# Reading side-chain changes in a minibinder for a Proteus protein

The target is a membrane lipoprotein lipid attachment site-containing protein from Proteus.

Target sequence: MKKILFIISVIFVLSGCQTEAKFKKNMNSWVGKDIGDLVDLWGYPDNERYLKNGNTVYIYSSVGTFITPSNTTYNTRGNVYGNNYYSTTTATTTGGFPITFNCTVSIEFNKKDIIRKVRWKGNNCVSY

Starting minibinder sequence: PNFHFHFKGMNAEDDPDMQEVMEEMMEEMQRRYEELERSGELTPEAIEELGRSYHARFWEAQMNPGALRRARRQ

Folding the sequences together gives this model.
Amino acid sequence: MKKILFIISVIFVLSGCQTEAKFKKNMNSWVGKDIGDLVDLWGYPDNERYLKNGNTVYIYSSVGTFITPSNTTYNTRGNVYGNNYYSTTTATTTGGFPITFNCTVSIEFNKKDIIRKVRWKGNNCVSY
Amino acid sequence: PNFHFHFKGMNAEDDPDMQEVMEEMMEEMQRRYEELERSGELTPEAIEELGRSYHARFWEAQMNPGALRRARRQ
């Protein structure tokens, strides 16, 4: 019994590392590529920063928030407003629990539009 | 459940299929939630896994056109 619980725990940890490792590989594959190609796929950033070395940083954020109701009727609508996607389920509830998932990615590129560094932070920077 | 997703930098204004794909993914997530509820498997861990997986799917769909086609199954 204890050996089986240990094996299950090890498998769970390894699975989490694989999804984060895949995300890291995907993000690092952009280093050396043209920022214009990334913008064509990802669209315009949430924010920009300008570094003293002449490089620019594009910042992309993604946030998903789940609120679970205890007793509810649901109506769901998804809409696009400009460069943003918004989806709302409207509910009347008592005792909901908010769960938030996020990932913020920073893309640093030089004056020749070459991506030099990709960094990320968040509780759900993963790829499946 | 209330599901709120915000993604920046998507070119959805010029792609009406993107809105349909995102709505289909939201409906799928709603169905998965209801299945967990019916089967008695609606645990905090299952809710977290559901939200984590779909947040990642929405992000990937935005970042990769191939993922959009795979999400549509067409």
């Amino acid at each position: 019994m204890k050996k089986i619980l240990f094996i299950i725990s090890v498998i769970f940890v390894l699975s989490g590392c694989q999804t984060e490792a895949k995300f890291k590989k995907n993000m690092n594959s952009w280093v050396g590529k043209d920022i214009g190609d990334l913008v064509d796929l990802w669209g315009y950033p949430d924010n920009e920063r300008y570094l003293k070395n002449g490089n620019t940083v594009y910042i992309y954020s993604s946030v998903g928030t789940f609120i679970t109701p205890s007793n509810t009727t649901y109506n769901t609508r998804g809409n696009v407003y400009g460069n943003n996607y918004y989806s709302t389920t409207t509910a009347t509830t008592t005792g909901g629990f908010p769960i938030t998932f996020n990932c913020t990615v920073s893309i640093e590129f030089n004056k020749k539009d070459i991506i030099r560094k990709v960094r990320w932070k968040g509780n759900n920077c993963v790829s499946y | 459940p209330n599901f709120h997703f915000h993604f920046k930098g998507m070119n959805a204004e010029d792609d009406p299929d993107m809105q349909e794909v995102m709505e289909e993914m939201m409906e799928e997530m709603q169905r998965r939630y209801e299945e967990l509820e019916r089967s008695g498997e609606l645990t905090p861990e299952a809710i977290e896994e559901l939200g984590r997986s779909y947040h990642a799917r929405f992000w990937e769909a935005q970042m990769n056109p191939g993922a959009l086609r795979r999400a549509r199954r067409q």

All structures and binding outcomes here are computed predictions rather than measurements.

## Variant 1: P1T+F3K

In the binder's opening loop, P1 grazes target P69 and F3 rests on target F66. Is the P1T+F3K variant predicted to bind more tightly than the starting design?

Result: No, predicted binding is essentially unchanged, and the starting design stays. Neither new residue holds a steady contact, and the binder shifts. The ring at position 3 seems dispensable here.

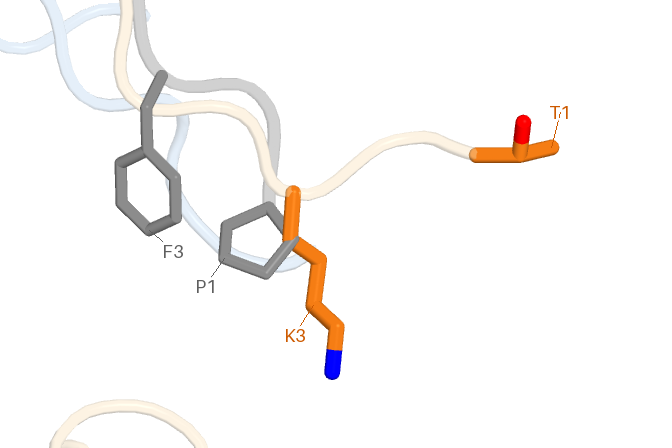
F3K and P1T, with old side chains gray and new ones orange; target residues, otherwise blue, are too distant to appear. Here and below, any dashes link polar atoms that lie close in one sampled model; the text counts only contacts that most of the models share.

## Variant 2: K8E+G9A+A12S

Binder strand residue K8 brushes target D46 and S61. In the following loop, G9 grazes target Y44 and A12 has no steady partner. Would one anticipate K8E+G9A+A12S to bind less well than the starting design?

Result: Yes, weaker binding is predicted. The binder shifts, and E8 forms a backbone hydrogen bond with target V63, while A9 and S12 make no lasting contact. Losing glycine's flexibility or placing a negative charge near target D46 may outweigh that bond.

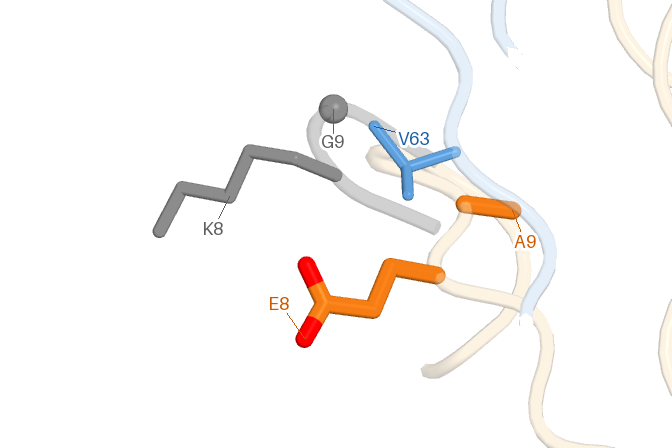
K8E and G9A, with target V63.

## Variant 3: P1D+F3A+F7I

Binder P1 lies near target P69, F3 meets target F66, and strand residue F7 leans on target S62. Is P1D+F3A+F7I expected to reduce binding?

Result: Yes, it reduces predicted binding. D1 has no steady contact, A3 still meets target F66, and I7 sits against target G64. Trading two aromatic rings for smaller groups may bury less surface.

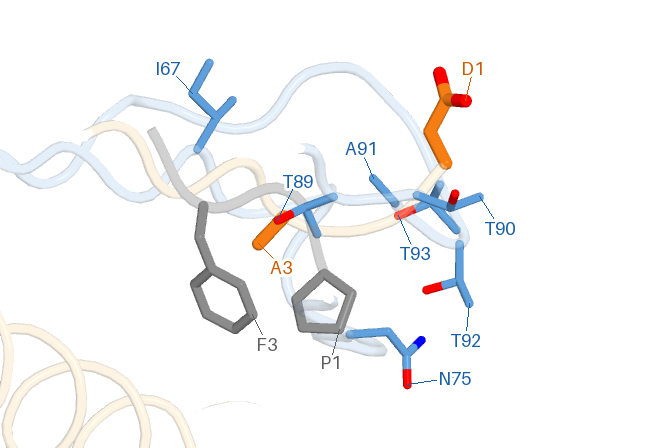
F3A and P1D, with target I67, N75 and T89 through T93.

## Variant 4: H6E+G51P+F58I

Binder strand residue H6 skims target V63. In the binder's second helix, G51 brushes target F66 and F101, and F58 has no steady partner. Suppose H6E+G51P+F58I were present: would the modelled binder become poorer?

Result: No, it is predicted to be about as good, so the starting design stays. E6 pairs its backbone with target T65, P51 nestles against both target rings, and I58 remains unengaged. The added contacts bring no clear gain, perhaps because proline strains a helix.

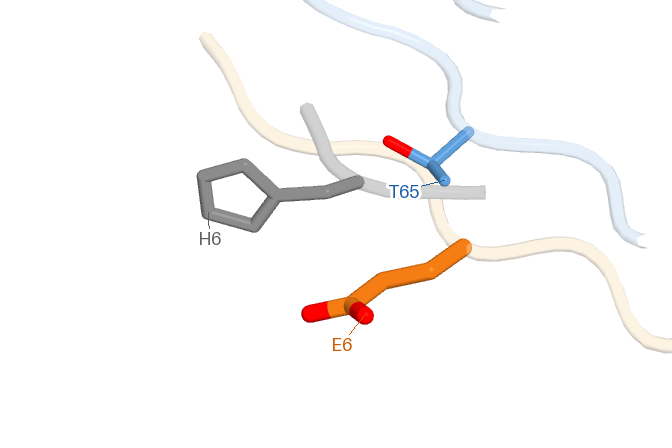
H6E, with target T65.

## Variant 5: H4I+P65R

Binder strand residue H4 lightly touches target T65, and P65, in the second helix, rests on target L41. Is it true, as a colleague thinks, that H4I+P65R is predicted to bind more poorly than the starting design?

Result: No, it is predicted to bind more strongly, and it becomes the best design so far. The binder shifts, and I4 pairs backbones with target I67, originally the partner of binder N2. R65 hydrogen-bonds to the backbones of target L41 and W42. Arginine has the backbone NH that proline lacks, and isoleucine suits strands, so either change could help.

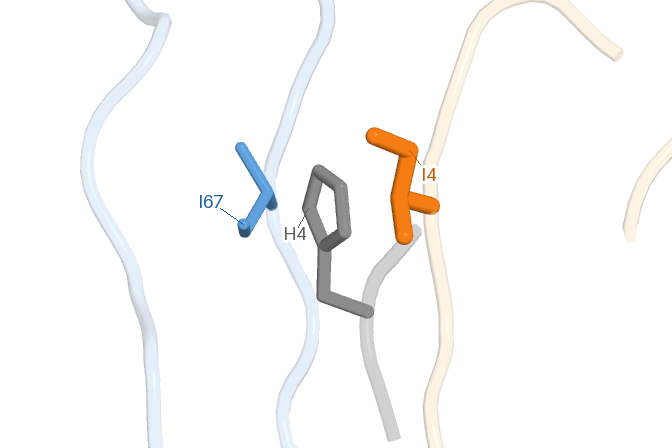
H4I, with target I67.

## Variant 6: M63V

In the binder's second helix, M63 lies against target W42 and hydrogen-bonds to it through the binder backbone. Does M63V make this a weaker binder in the prediction?

Result: No, a stronger one is predicted, and M63V is carried forward. V63 still touches target W42, without the hydrogen bond, and binder W59 trades contact with target Y60 for W42. The shorter side chain may give the two tryptophans room to meet.

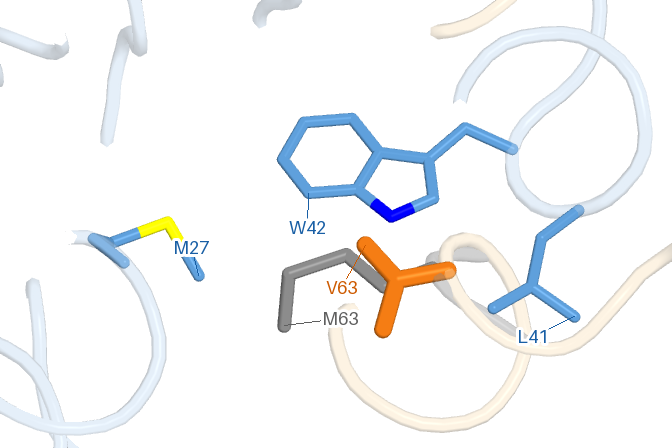
M63V, with target M27, L41 and W42.

## Variant 7: M26Y+A61N+Q62M

Binder M26, in the first helix, and A61, in the second, make no steady target contact, while Q62 grazes target L41 and W42. Is M26Y+A61N+Q62M predicted to bind more tightly than the best design so far?

Result: Yes, modelled binding is tighter, and all three changes are kept. The new residues engage the target no more than the old, but binder F7, F58 and W59 gain contacts with target G64, S62 and Y60, respectively. The benefit may be indirect, and no single change can be credited.

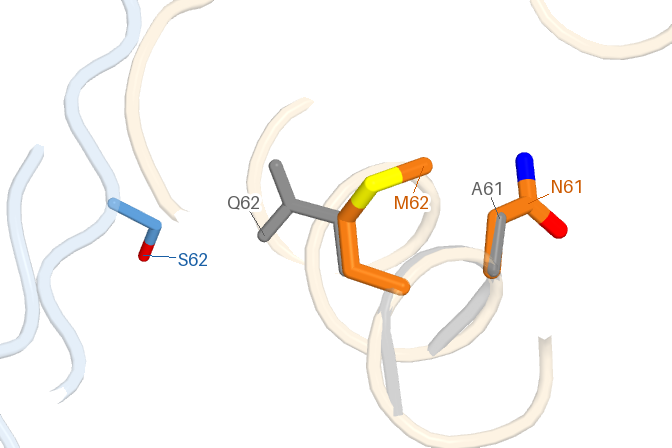
Q62M and A61N, with target S62.

## Variant 8: N2Y+M29Q

Binder loop residue N2 brushes target T68 and P69, and M29, in the first helix, presses on target F66. Would one anticipate N2Y+M29Q to bind less well than the best design so far?

Result: Yes, far weaker binding is predicted. Q29 still reaches target F66, but the strand slips by two residues: Y2 pairs with target I67 and binder I4 with target T65, while binder F5 leaves target F66. Both the slip and a polar amide against that ring are plausible costs.

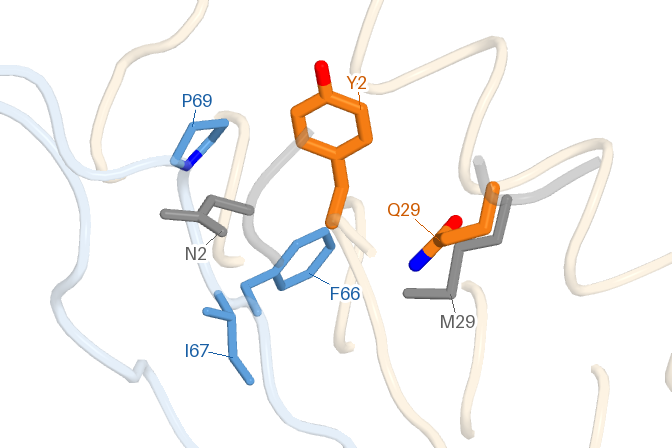
N2Y and M29Q, with target F66, I67 and P69.

## Variant 9: V63L

Binder helix residue V63 sits against target W42. Does V63L reduce computed binding?

Result: Yes, computed binding falls. L63 still meets target W42, but the binder shifts, and its M10 and N11 lose hydrogen bonds to target S61 and Y44. Like methionine, leucine may reach too far for this spot.

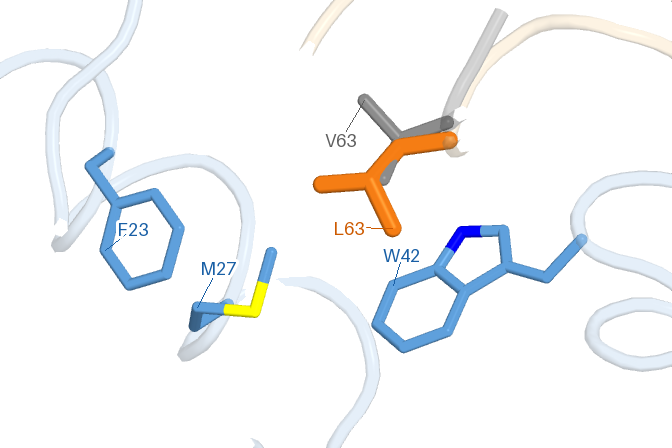
V63L, with target F23, M27 and W42.

## Variant 10: N2L+M62L

Binder loop residue N2 skims target T68 and P69, and helix residue M62 skims target L41 and W42. Suppose N2L+M62L were present: would a poorer binder be expected?

Result: Yes, a poorer one is predicted. Both leucines make only glancing contact, while binder N11 and R52 lose hydrogen bonds to the backbones of target Y44 and N123. Those distant losses may matter, but the local contacts do not explain the result.

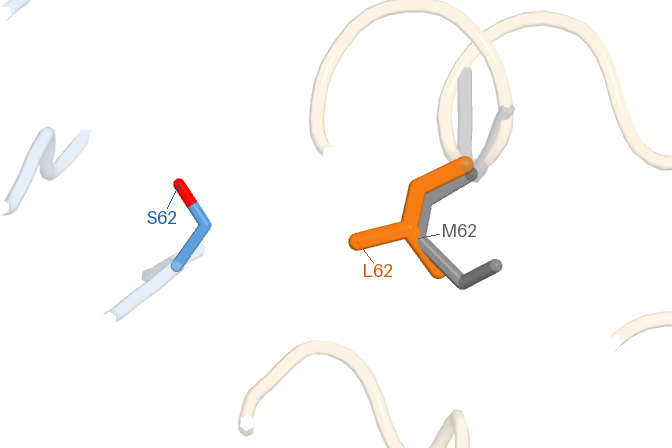
M62L, with target S62.

## Variant 11: N11Y+E60N+R65K

Binder loop residue N11 hydrogen-bonds to the backbone of target Y44. In the second helix, E60 bonds to target S127, and R65 bonds to target L41 and W42 while lying against the latter. A colleague expects N11Y+E60N+R65K to bind more poorly than the best design so far; does the prediction agree?

Result: Yes, predicted binding is poorer. Y11 rests on target Y44 and bonds to target P45, and N60 trades target S127 for Y128. K65 keeps the hydrogen bonds but not the packing, and binder R52 loses contacts with target N124. A looser hold along the helix is a likely cause.

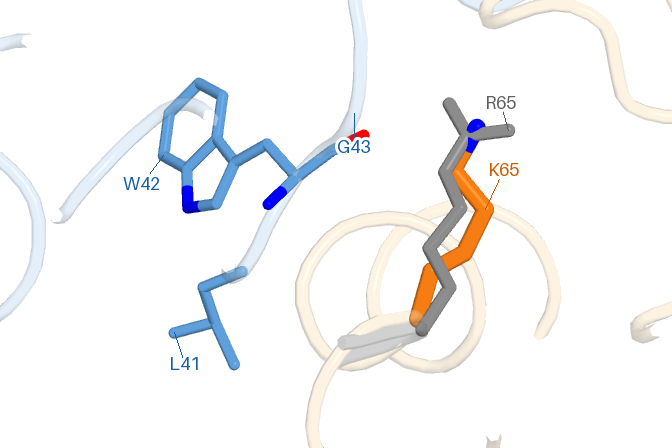
R65K, with target L41, W42 and G43.

## Variant 12: I4Y+V63M

Binder strand residue I4 pairs backbones with target I67, and helix residue V63 meets target W42. Does I4Y+V63M make the modelled binder weaker?

Result: Yes, it is predicted to be weaker. Y4 keeps the pairing and adds packing against target I67. M63 regains its hydrogen bond to target W42, yet binder W59 and R65 no longer pack there. This fits crowding by methionine, though tyrosine may contribute.

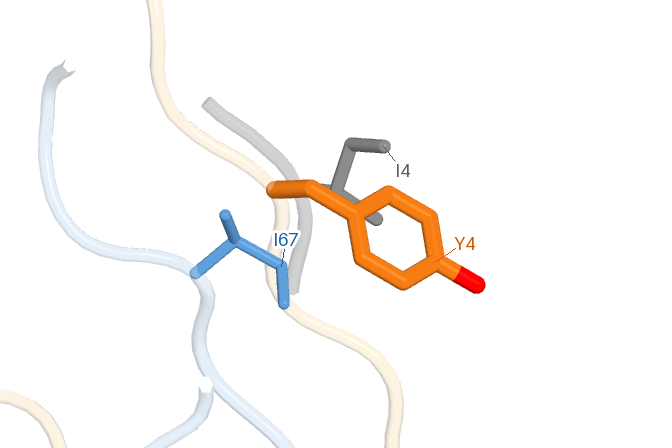
I4Y, with target I67.

## Variant 13: K8T+V63M

Binder strand residue K8 pairs backbones with target V63, while the binder's own V63 touches target W42. Is K8T+V63M predicted to bind more tightly than the best design so far?

Result: No, predicted binding is weaker. T8 preserves the pairing, and M63 bonds to target W42, which again loses contact with binder W59. The repetition points toward methionine, although K8T is not tested alone.

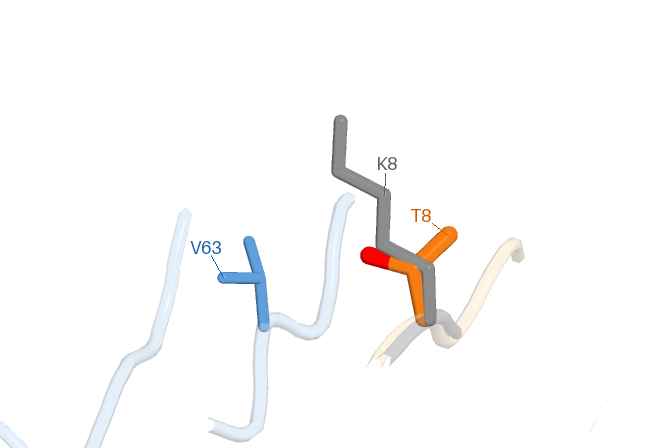
K8T, with target V63.

## Variant 14: M10Y

Binder loop residue M10 tucks against target W42 and Y60, and its backbone bonds to target D46 and S61. Would one anticipate M10Y to bind less well than the best design so far?

Result: Yes, weaker binding is expected. Y10 finds no steady contact, and the strand slips, so that binder N2, I4 and H6 pair with target I67, T65 and V63. A rigid ring probably cannot fit where flexible methionine does.

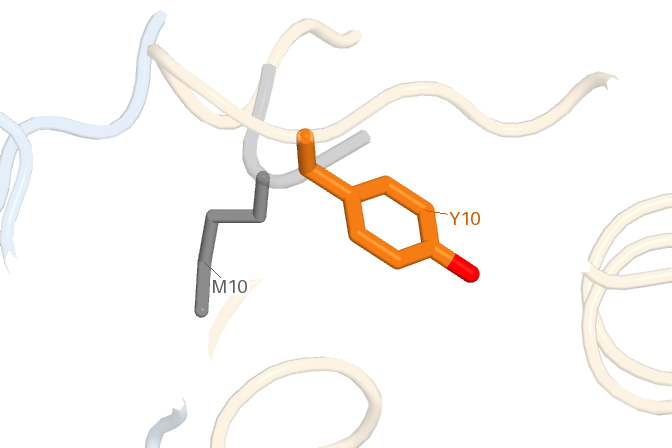
M10Y, with no target residue near enough to show.

## Variant 15: I4E+F7W

On the binder strand, I4 pairs with target I67 and F7 lies over target G64. Is I4E+F7W predicted to reduce binding?

Result: Yes, modelled binding drops. W7 reaches target W42, Y60, S61 and S62, but the strand slips: E4 pairs with target T65, and binder H6 and K8 lose their former backbone partners. Tryptophan may pull the strand toward the site that binder M10 uses, and glutamate favors strands less than isoleucine does.

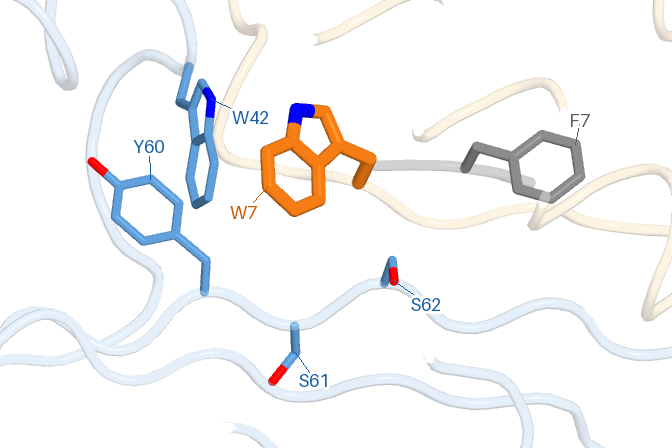
F7W, with target W42, Y60, S61 and S62.

## Variant 16: F3W+H55D

Binder loop residue F3 grazes target F66 and I67. H55, in the second helix, hydrogen-bonds to target S62 and N124 and fits against target V63, F101 and N102. Suppose F3W+H55D were present: would the predicted binder become poorer?

Result: Yes, a far poorer one is predicted. The binder cannot be placed reliably, so its new contacts are unknown. Burying a short, charged aspartate in histidine's place is a likely cause, but the added bulk at position 3 cannot be excluded.

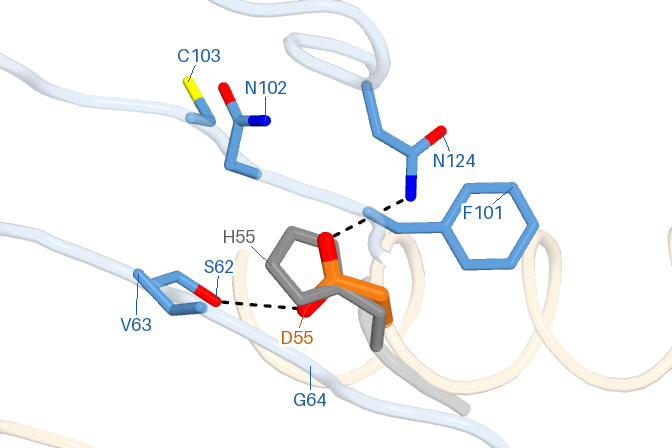
H55D, with target S62, V63, G64, F101, N102, C103 and N124.

## Variant 17: N11G+R65P

Binder loop residue N11 bonds to the backbone of target Y44, and helix residue R65 to those of target L41 and W42. Is it true, as a colleague thinks, that N11G+R65P is predicted to bind more poorly than the best design so far?

Result: Yes, predicted binding is far poorer. G11 only brushes target D46. P65 rests on target L41 without hydrogen bonding, and binder G66 loses its bond there too. Proline's missing NH probably disrupts this junction, while glycine may loosen the loop.

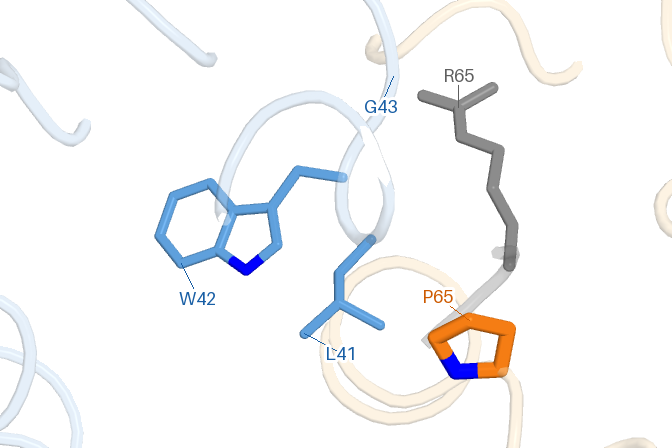
R65P, with target L41, W42 and G43.

## What this target wants from a binder

The best design overall is variant 7, carrying H4I+M26Y+A61N+Q62M+M63V+P65R. It is predicted to bind far better than the start, with a confidently modelled interface.

Final sequence: PNFIFHFKGMNAEDDPDMQEVMEEMYEEMQRRYEELERSGELTPEAIEELGRSYHARFWENMVNRGALRRARRQ

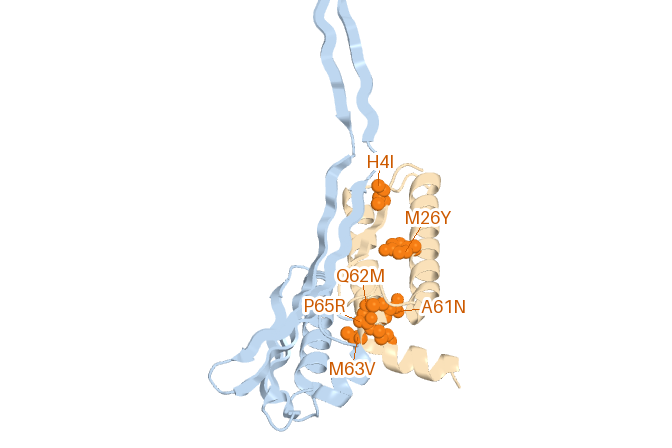
The final complex, with the target pale blue, the binder pale orange and side chains that differ from the start as orange spheres.

The predictions favor a binder strand whose positions 4, 6 and 8 pair backbones with target I67, T65 and V63, followed by a flexible methionine at 10 against target W42 and Y60. Hydrophobic and aromatic binder residues F5, M29, Y33 and I47 surround target F66.

Along the binder's second helix, they favor hydrogen-bonding R52 and H55 beside target N124, a large aromatic W59 among target F23, M27, W42 and Y60, and a compact valine at 63. Arginine at 65 offers both hydrogen bonds and packing at target L41 and W42.

They disfavor longer side chains at binder position 63, tyrosine at 10 and changes that slide the strand out of this pairing. Proline at 65, aspartate at 55 and glutamine at 29 also look risky, though each is tested only alongside another change. An added contact seems to help little if it costs the binder its established ones.